Target, a metal-dependent phosphohydrolase HD subdomain protein from Desulforamulus ruminis: MLKKQTTFLGITDLSSLAYLDLDMDTRDHCYKVAHYASAIAVAMGNQYSCQVFLAALLHDIGKSKIAKEILCKPGELTPKEWELIKRHPVMGYHLIKENPSLMPFKEIVLYHHERFDGKGYPCGLMGYDIPLTARMISIADAFDTMTSTRVYREQISVEQALQELIHCSGTQFDPELVRIFVDLFKE

Starting minibinder, 66 residues: MKSYIKKAYKLFEVAFKLFEENPEAVKNFSKFLEEMEKELGRELTEEEKQFFRILYDILKLFFKIQ

A model of the two together, with the target as the first chain:
């Protein structure tokens, strides 16, 4: 029976396997980010929106290398634990860099936490030096993170999340992509 | 063109379910494609095969990381 409900905001079926190393929130997060990032690409008329979807599915694969006790910890993470989680872009890069079908995404995975103002990680890339797809994923990632329930953080409303993206436009996020993303919610 | 992305969402859902429920069906790429064609009731286009080349490897990572 394939009647499990799938919504734009998530796929609960991704969480049913007992033997997967990635925890449920990470895979559900990746799927939702893939929908959001590809929606930005579609709105731009980007002919590679399916590649954006695939890149976004993959963006957090490096979390598979982080101890589950840290990923699933109830409550707030210590600064040291947070530094370990921040390694996932580099870990993801190494997981895929030699796979012929996945290696085209390696820099997108590596740079999806770079900030438009150059204060991100792992390399401090600034502005348009950050790959376009990574800039899309950055916005989608932040939006899902704010609007979803997390082990260590309270969710906020869609409207509050959109206001935060606008507030960080031109600093954390590419301002043109923020405008496009926010416009997706206007009818 | 925008129908491409909705198709991608559907193809992902079918593929993911296959990985969850039928490990024999996903043991190699040729078998995976056969099972996808069976589930979809049609042959895959070359674009869909290219999409699945990548998606299959992503899903193997999702499920292999045990």
């Amino acid at each position: 029976m394939l009647k499990k409900q799938t919504t734009f905001l998530g796929i609960t079926d991704l969480s049913s396997l007992a033997y997967l190393d990635l925890d449920m929130d990470t895979r559900d997060h990746c799927y939702k980010v893939a929908h959001y990032a590809s929606a930005i690409a579609v709105a731009m008329g980007n002919q590679y929106s399916c590649q954006v979807f695939l890149a976004a599915l993959l963006h957090d694969i490096g979390k598979s290398k982080i101890a589950k006790e840290i990923l699933c910890k109830p409550g707030e993470l210590t600064p040291k634990e947070w530094e370990l989680i921040k390694r996932h872009p580099v870990m993801g890069y190494h997981l895929i860099k030699e796979n012929p079908s996945l290696m085209p995404f390696k820099e997108i995975v590596l740079y999806h936490h770079e900030r438009f103002d150059g204060k991100g990680y792992p390399c401090g890339l600034m502005g348009y030096d950050i790959p376009l797809t990574a800039r899309m994923i950055s916005i989608a990632d932040a939006f899902d993170t704010m609007t979803s329930t997390r082990v260590y953080r309270e969710q906020i409303s869609v409207e509050q999340a959109l206001q935060e993206l606008i507030h960080c436009s031109g600093t954390q996020f590419d301002p043109e992509l923020v405008r496009i993303f926010v416009d997706l919610f206007k009818e | 063109m925008k129908s491409y992305i909705k198709k991608a969402y559907k193809l992902f859902e079918v593929a993911f379910k296959l990985f969850e429920e039928n490990p024999e069906a996903v043991k190699n790429f040729s078998k995976f494609l056969e099972e996808m064609e069976k589930e979809l009731g049609r042959e895959l286009t070359e674009e869909e095969k290219q999409f699945f080349r990548i998606l299959y490897d992503i899903l193997k990572l999702f499920f292999k990381i045990q």

The site is mostly helical, with a hydrophobic stretch (target Phe53, Leu54, Leu57, Leu58 and Ile61) flanked by polar groups (target Tyr31, His35, Ser38, Asn99 and Ser101). The binder meets it mainly through helices 1 and 4. All structures and outcomes here come from computation rather than measurement. Each design makes one edit to the parent sequence, meaning the best so far, and is compared with it.

K2E reverses the charge of binder Lys2, which rests against target Val42 at the start of helix 1. With K2E, the predicted association with the target improves, and this design becomes the parent sequence. Glu2 has no lasting target contact, the binder shifts, and its Glu20 leaves target Leu17. These contacts do not explain the gain.

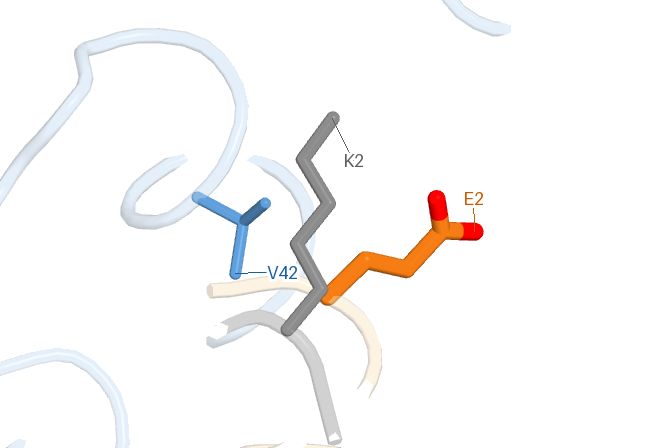
K2E beside target Val42, with the old side chain in gray, the new one in orange and the target in blue. Dashes in these pictures mark polar contacts in a single prediction; some don't hold up in repeat predictions, and the text doesn't count them.

L61W enlarges binder Leu61, a helix 4 residue touching target Ile61. The edit is likely a wash for predicted binding and is not kept. Trp61 retains that contact and reaches target Leu58 and Asp60, so leucine probably already supplies what is useful here.

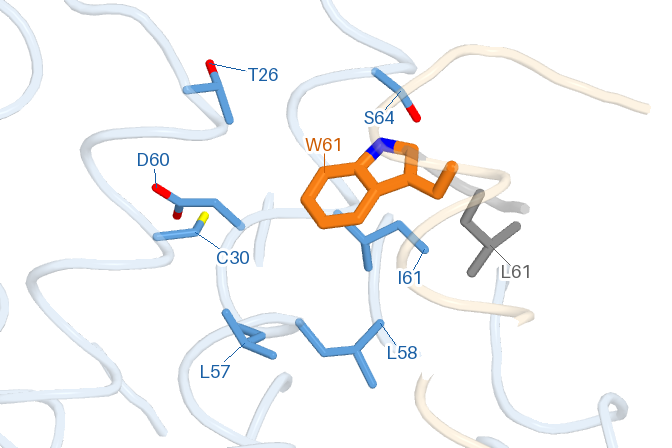
L61W among target Thr26, Cys30, Leu57, Leu58, Asp60, Ile61 and Ser64.

P23F replaces binder Pro23, in helix 2 and without a regular partner on the target. Here, modelled binding holds, and the parent sequence stays. Phe23 finds no partner either, which probably explains why so different a side chain matters so little.

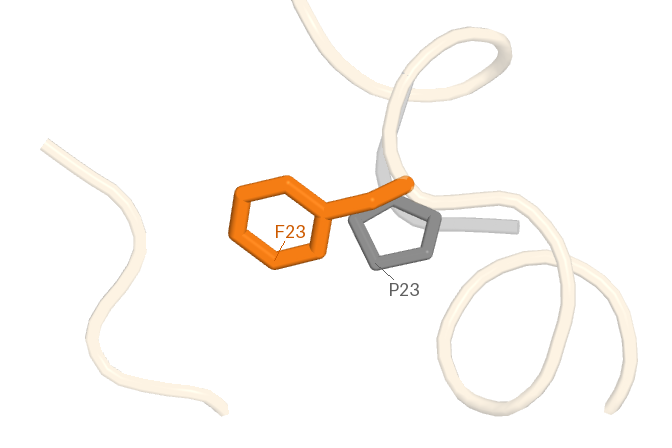
P23F, with the old binder overlaid on the new pose and no target residue near enough to draw.

E13Q removes the charge from binder Glu13, which hydrogen-bonds to target Tyr31 from helix 1. Checked in silico, it looks like a large downgrade. Gln13 only grazes Tyr31. Binder Tyr9 takes up contact with that ring while losing target Ser38 and Phe53, and binder Asp57 loses its hydrogen bond to target Asn99. A carboxylate accepts hydrogen bonds more strongly than an amide, and may thereby hold helix 1 in place.

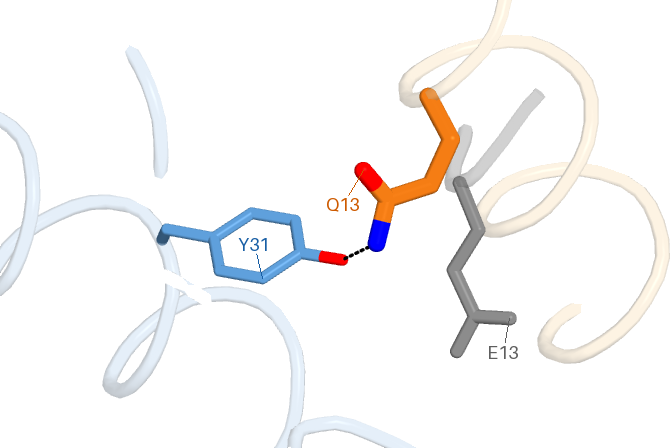
E13Q beside target Tyr31.

I5W puts a bulky ring at binder Ile5, which nestles among target Ser38, Val42, Ser49 and Cys50 from helix 1. Following I5W, the binder is predicted to bind much more weakly. Trp5 trades target Ser49 and Cys50 for His35, and binder Tyr9 and Glu13 lose their hydrogen bonds to target Ser38 and Tyr31. The indole seems too large to fit without disturbing its neighbors.

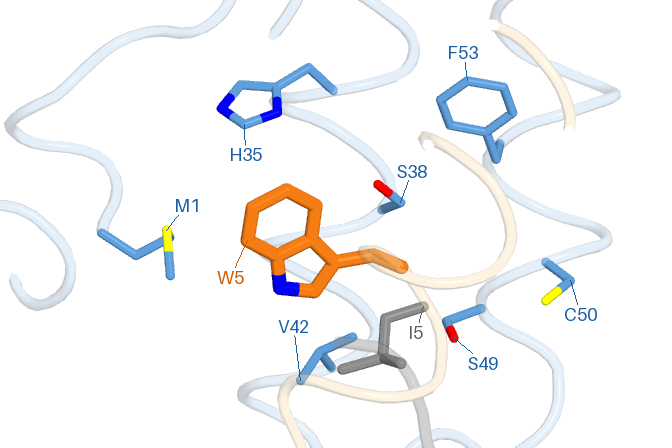
I5W among target Met1, His35, Ser38, Val42, Ser49, Cys50 and Phe53.

E13I makes binder Glu13, the hydrogen-bond partner of target Tyr31, hydrophobic. With E13I, the modelled association deteriorates sharply. Ile13 turns to target Leu14 and Leu17, the pose moves, and hydrogen bonds to target Ser38 and Asn99 disappear. Together with the glutamine result, this suggests that neither a neutral amide nor new nonpolar contact can replace the carboxylate.

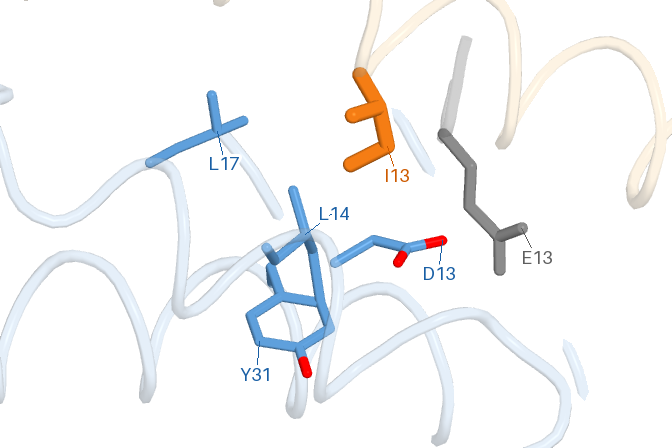
E13I with target Asp13, Leu14, Leu17 and Tyr31.

F63H puts a smaller, polar ring at binder Phe63, which only brushes target Arg27 from the end of helix 4. The edit is predicted to be a major setback. His63 has no persistent target contact, and binder Asp57 loses its bond to target Asn99. So light a contact hardly explains the drop; phenylalanine may instead support the binder's own structure.

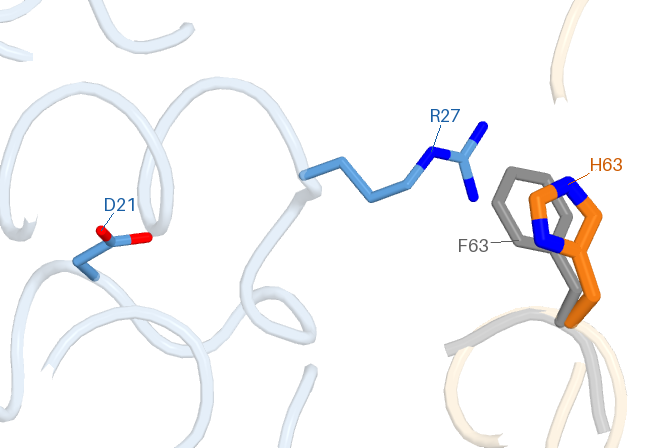
F63H near target Asp21 and Arg27.

F51D swaps binder Phe51, lying against target Leu54 from helix 4, for a short acid. The computed consequence is far worse binding. Asp51 only skims target Cys50, Gln51 and Leu54, the binder repositions, and its Phe12 leaves target Tyr31 and Leu57. A charge is probably costly on this hydrophobic surface, which aspartate is also too small to cover.

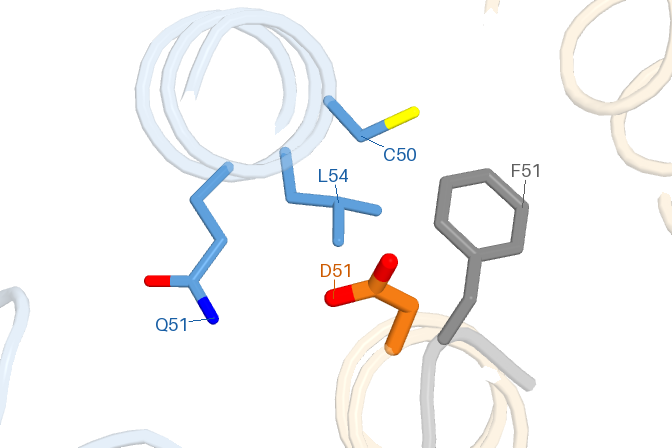
F51D with target Cys50, Gln51 and Leu54.

F62I removes the ring of binder Phe62, which spans target Arg27, Leu57 and Ile61 from helix 4. In silico, this looks like a downgrade. Ile62 keeps only Arg27, and the hydrogen bond to target Asn99 goes. The shorter, branched side chain apparently cannot reach the hydrophobic patch.

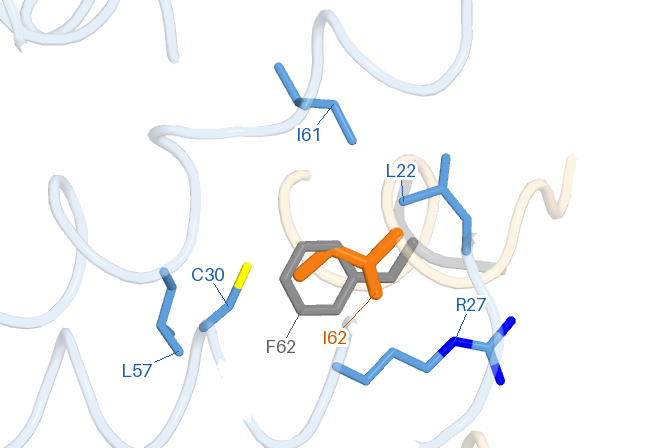
F62I among target Leu22, Arg27, Cys30, Leu57 and Ile61.

K64Y changes binder Lys64, in the C-terminal loop, which has no stable target contact in the parent sequence. Following K64Y, the binder is expected to bind about as strongly as before, and the edit is dropped. Tyr64 just reaches target Asp21, probably too lightly to matter.

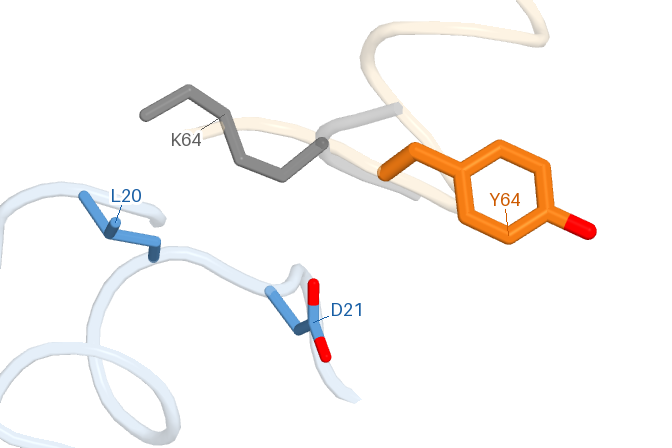
K64Y near target Leu20 and Asp21.

F12I shortens binder Phe12, which sits against target Tyr31, Phe53 and Leu57 from helix 1. With F12I, the predicted association deteriorates. Ile12 keeps the aromatic partners but misses Leu57, while binder Ile5 loses target Ser38 and Val42, and the bond to target Asn99 breaks. A flat ring likely fills this space better.

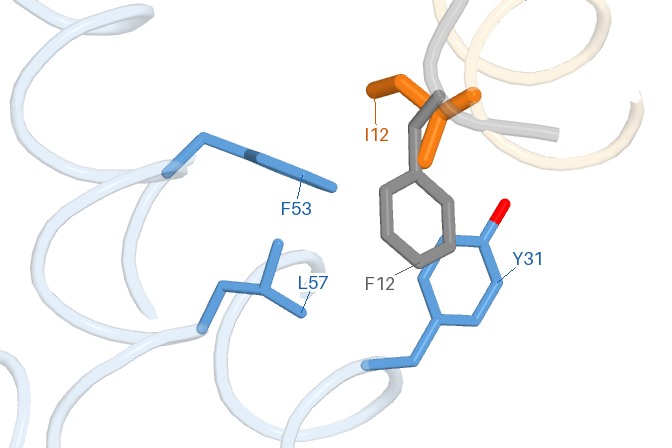
F12I with target Tyr31, Phe53 and Leu57.

F63M places a flexible hydrophobic chain at binder Phe63, at the fringe of target Arg27. The prediction is a large setback. Met63 contacts target Tyr19 and Leu20, and binder Glu20 and Arg53 pick up target Tyr19 and Ser101, respectively. The added contacts do not account for the loss, but hydrophobicity alone appears insufficient here.

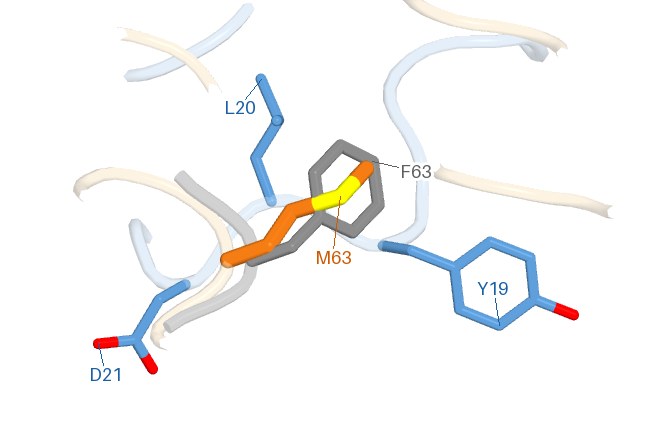
F63M near target Tyr19, Leu20 and Asp21, with the old binder overlaid on the new pose.

D57E lengthens binder Asp57 in helix 4, which hydrogen-bonds to target Asn99 and Ser101 and touches Leu102. For this edit, computed binding holds, and the parent sequence is unchanged. Glu57 still bonds to Asn99 and rests against Ser101 and Leu102. This polar edge seems to accommodate either acid.

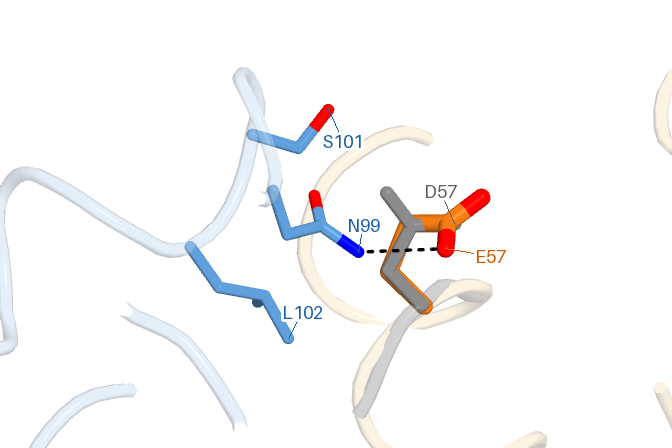
D57E with target Asn99, Ser101 and Leu102.

R53T shortens and neutralizes binder Arg53, a helix 4 residue in glancing contact with target Ser101. Checked computationally, it looks like a wash and is not carried forward. Thr53 meets Ser101 just as lightly, suggesting that arginine's length and charge contribute little.

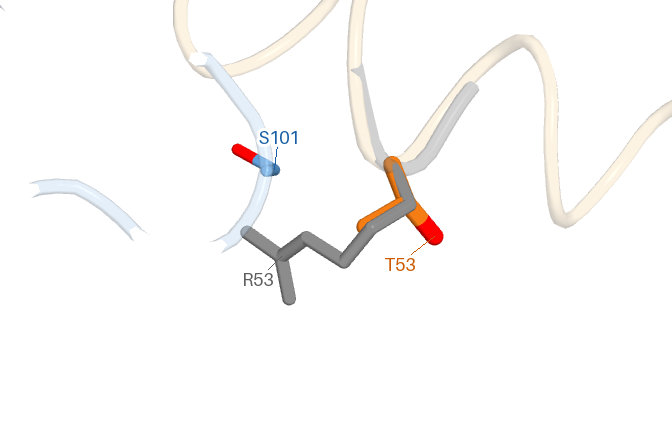
R53T beside target Ser101.

Y9Q replaces binder Tyr9 in helix 1, which hydrogen-bonds to target His35 and Ser38 and leans on His35 and Phe53. Following Y9Q, the binder is predicted to bind more weakly. Gln9 retains only the hydrogen bond to His35. Tyrosine probably suits this boundary because its ring covers nonpolar surface while its hydroxyl reaches polar partners.

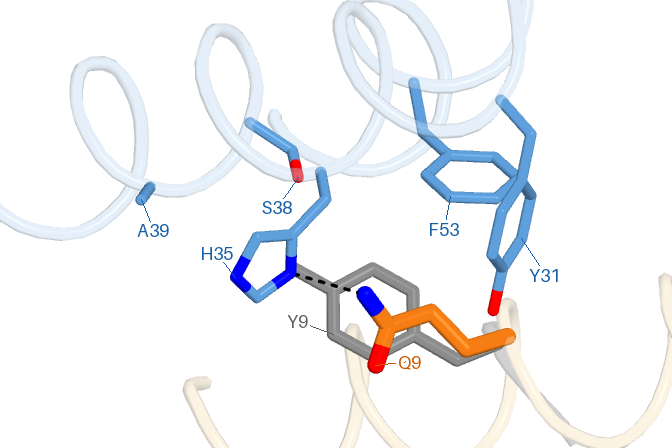
Y9Q among target Tyr31, His35, Ser38, Ala39 and Phe53.

F63P substitutes proline for binder Phe63, which grazes target Arg27. With F63P, the modelled association deteriorates greatly. Pro63 still grazes Arg27, but the pose changes and hydrogen bonds to target Tyr31 and Asn99 are lost. Proline may distort the helix end, though the similar losses with histidine and methionine point to the missing phenyl ring as a shared cause.

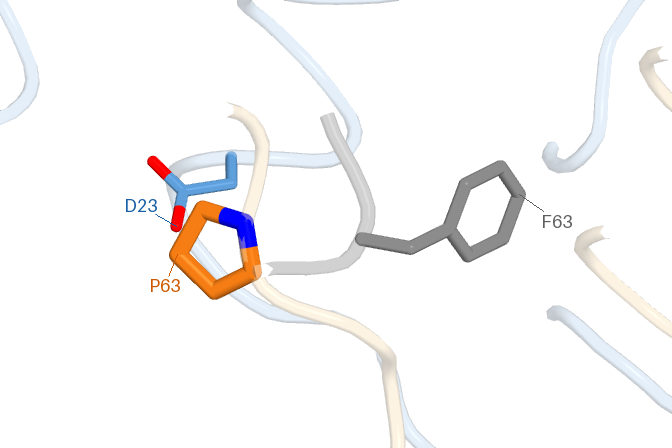
F63P near target Asp23, with the old binder overlaid on the new pose.

F12Y adds a hydroxyl to binder Phe12, the ring contacting target Tyr31, Phe53 and Leu57. The edit is a predicted improvement and enters the parent sequence. Tyr12 keeps the same partners, and binder Phe51 gains contact with target Phe53. No new hydrogen bond from Tyr12 to the target appears, so the benefit may come from a snugger aromatic cluster.

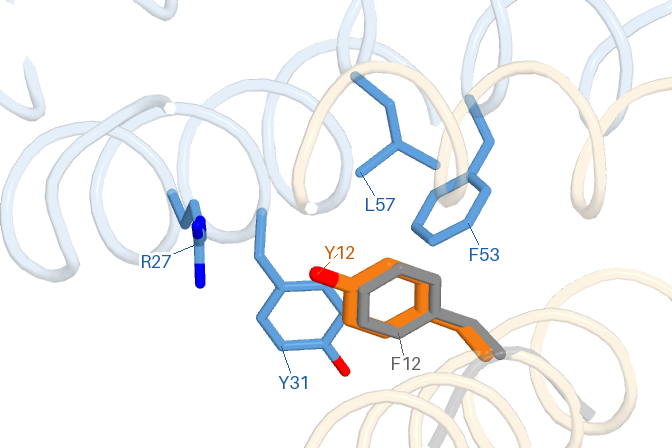
F12Y with target Arg27, Tyr31, Phe53 and Leu57.

The best design overall carries K2E and F12Y, has a confidently modelled interface, and is predicted to bind better than the start: MESYIKKAYKLYEVAFKLFEENPEAVKNFSKFLEEMEKELGRELTEEEKQFFRILYDILKLFFKIQ

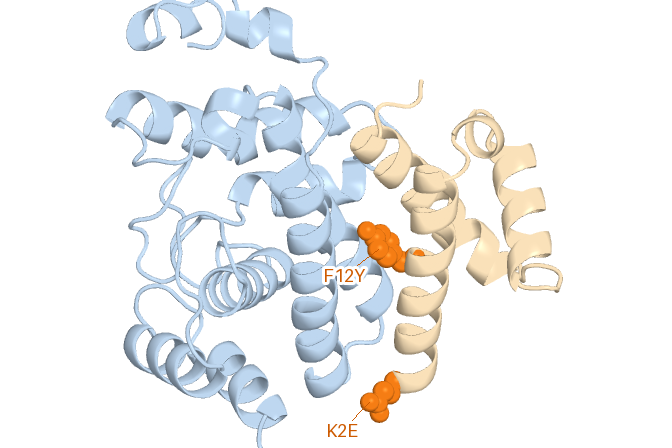
The final complex, with the target in pale blue, the binder in pale orange, and the K2E and F12Y side chains as orange spheres.

The predictions favor a binder that covers the target's hydrophobic stretch with aromatic rings: Tyr12 against target Tyr31, Phe53 and Leu57, Phe51 against target Phe53 and Leu54, and Phe62 against target Arg27, Leu57 and Ile61. Binder Ile54, Leu55 and Ile58 add nonpolar contact, though no edit tests them. Around this center, the binder does best with a compact Ile5, a Tyr9 that both covers surface and hydrogen-bonds, a charged Glu13 facing target Tyr31, and either acid at position 57. Binder Glu2 and Phe63 are also favored, for reasons their contacts leave unclear.

The edits tried at binder positions 23, 53, 61 and 64 make little predicted difference, and extra contact alone is no sign of progress. The predictions argue against tryptophan's bulk at position 5, a short acid at 51, neutralizing Glu13, replacing Phe63, or removing the rings at 9, 12 and 62.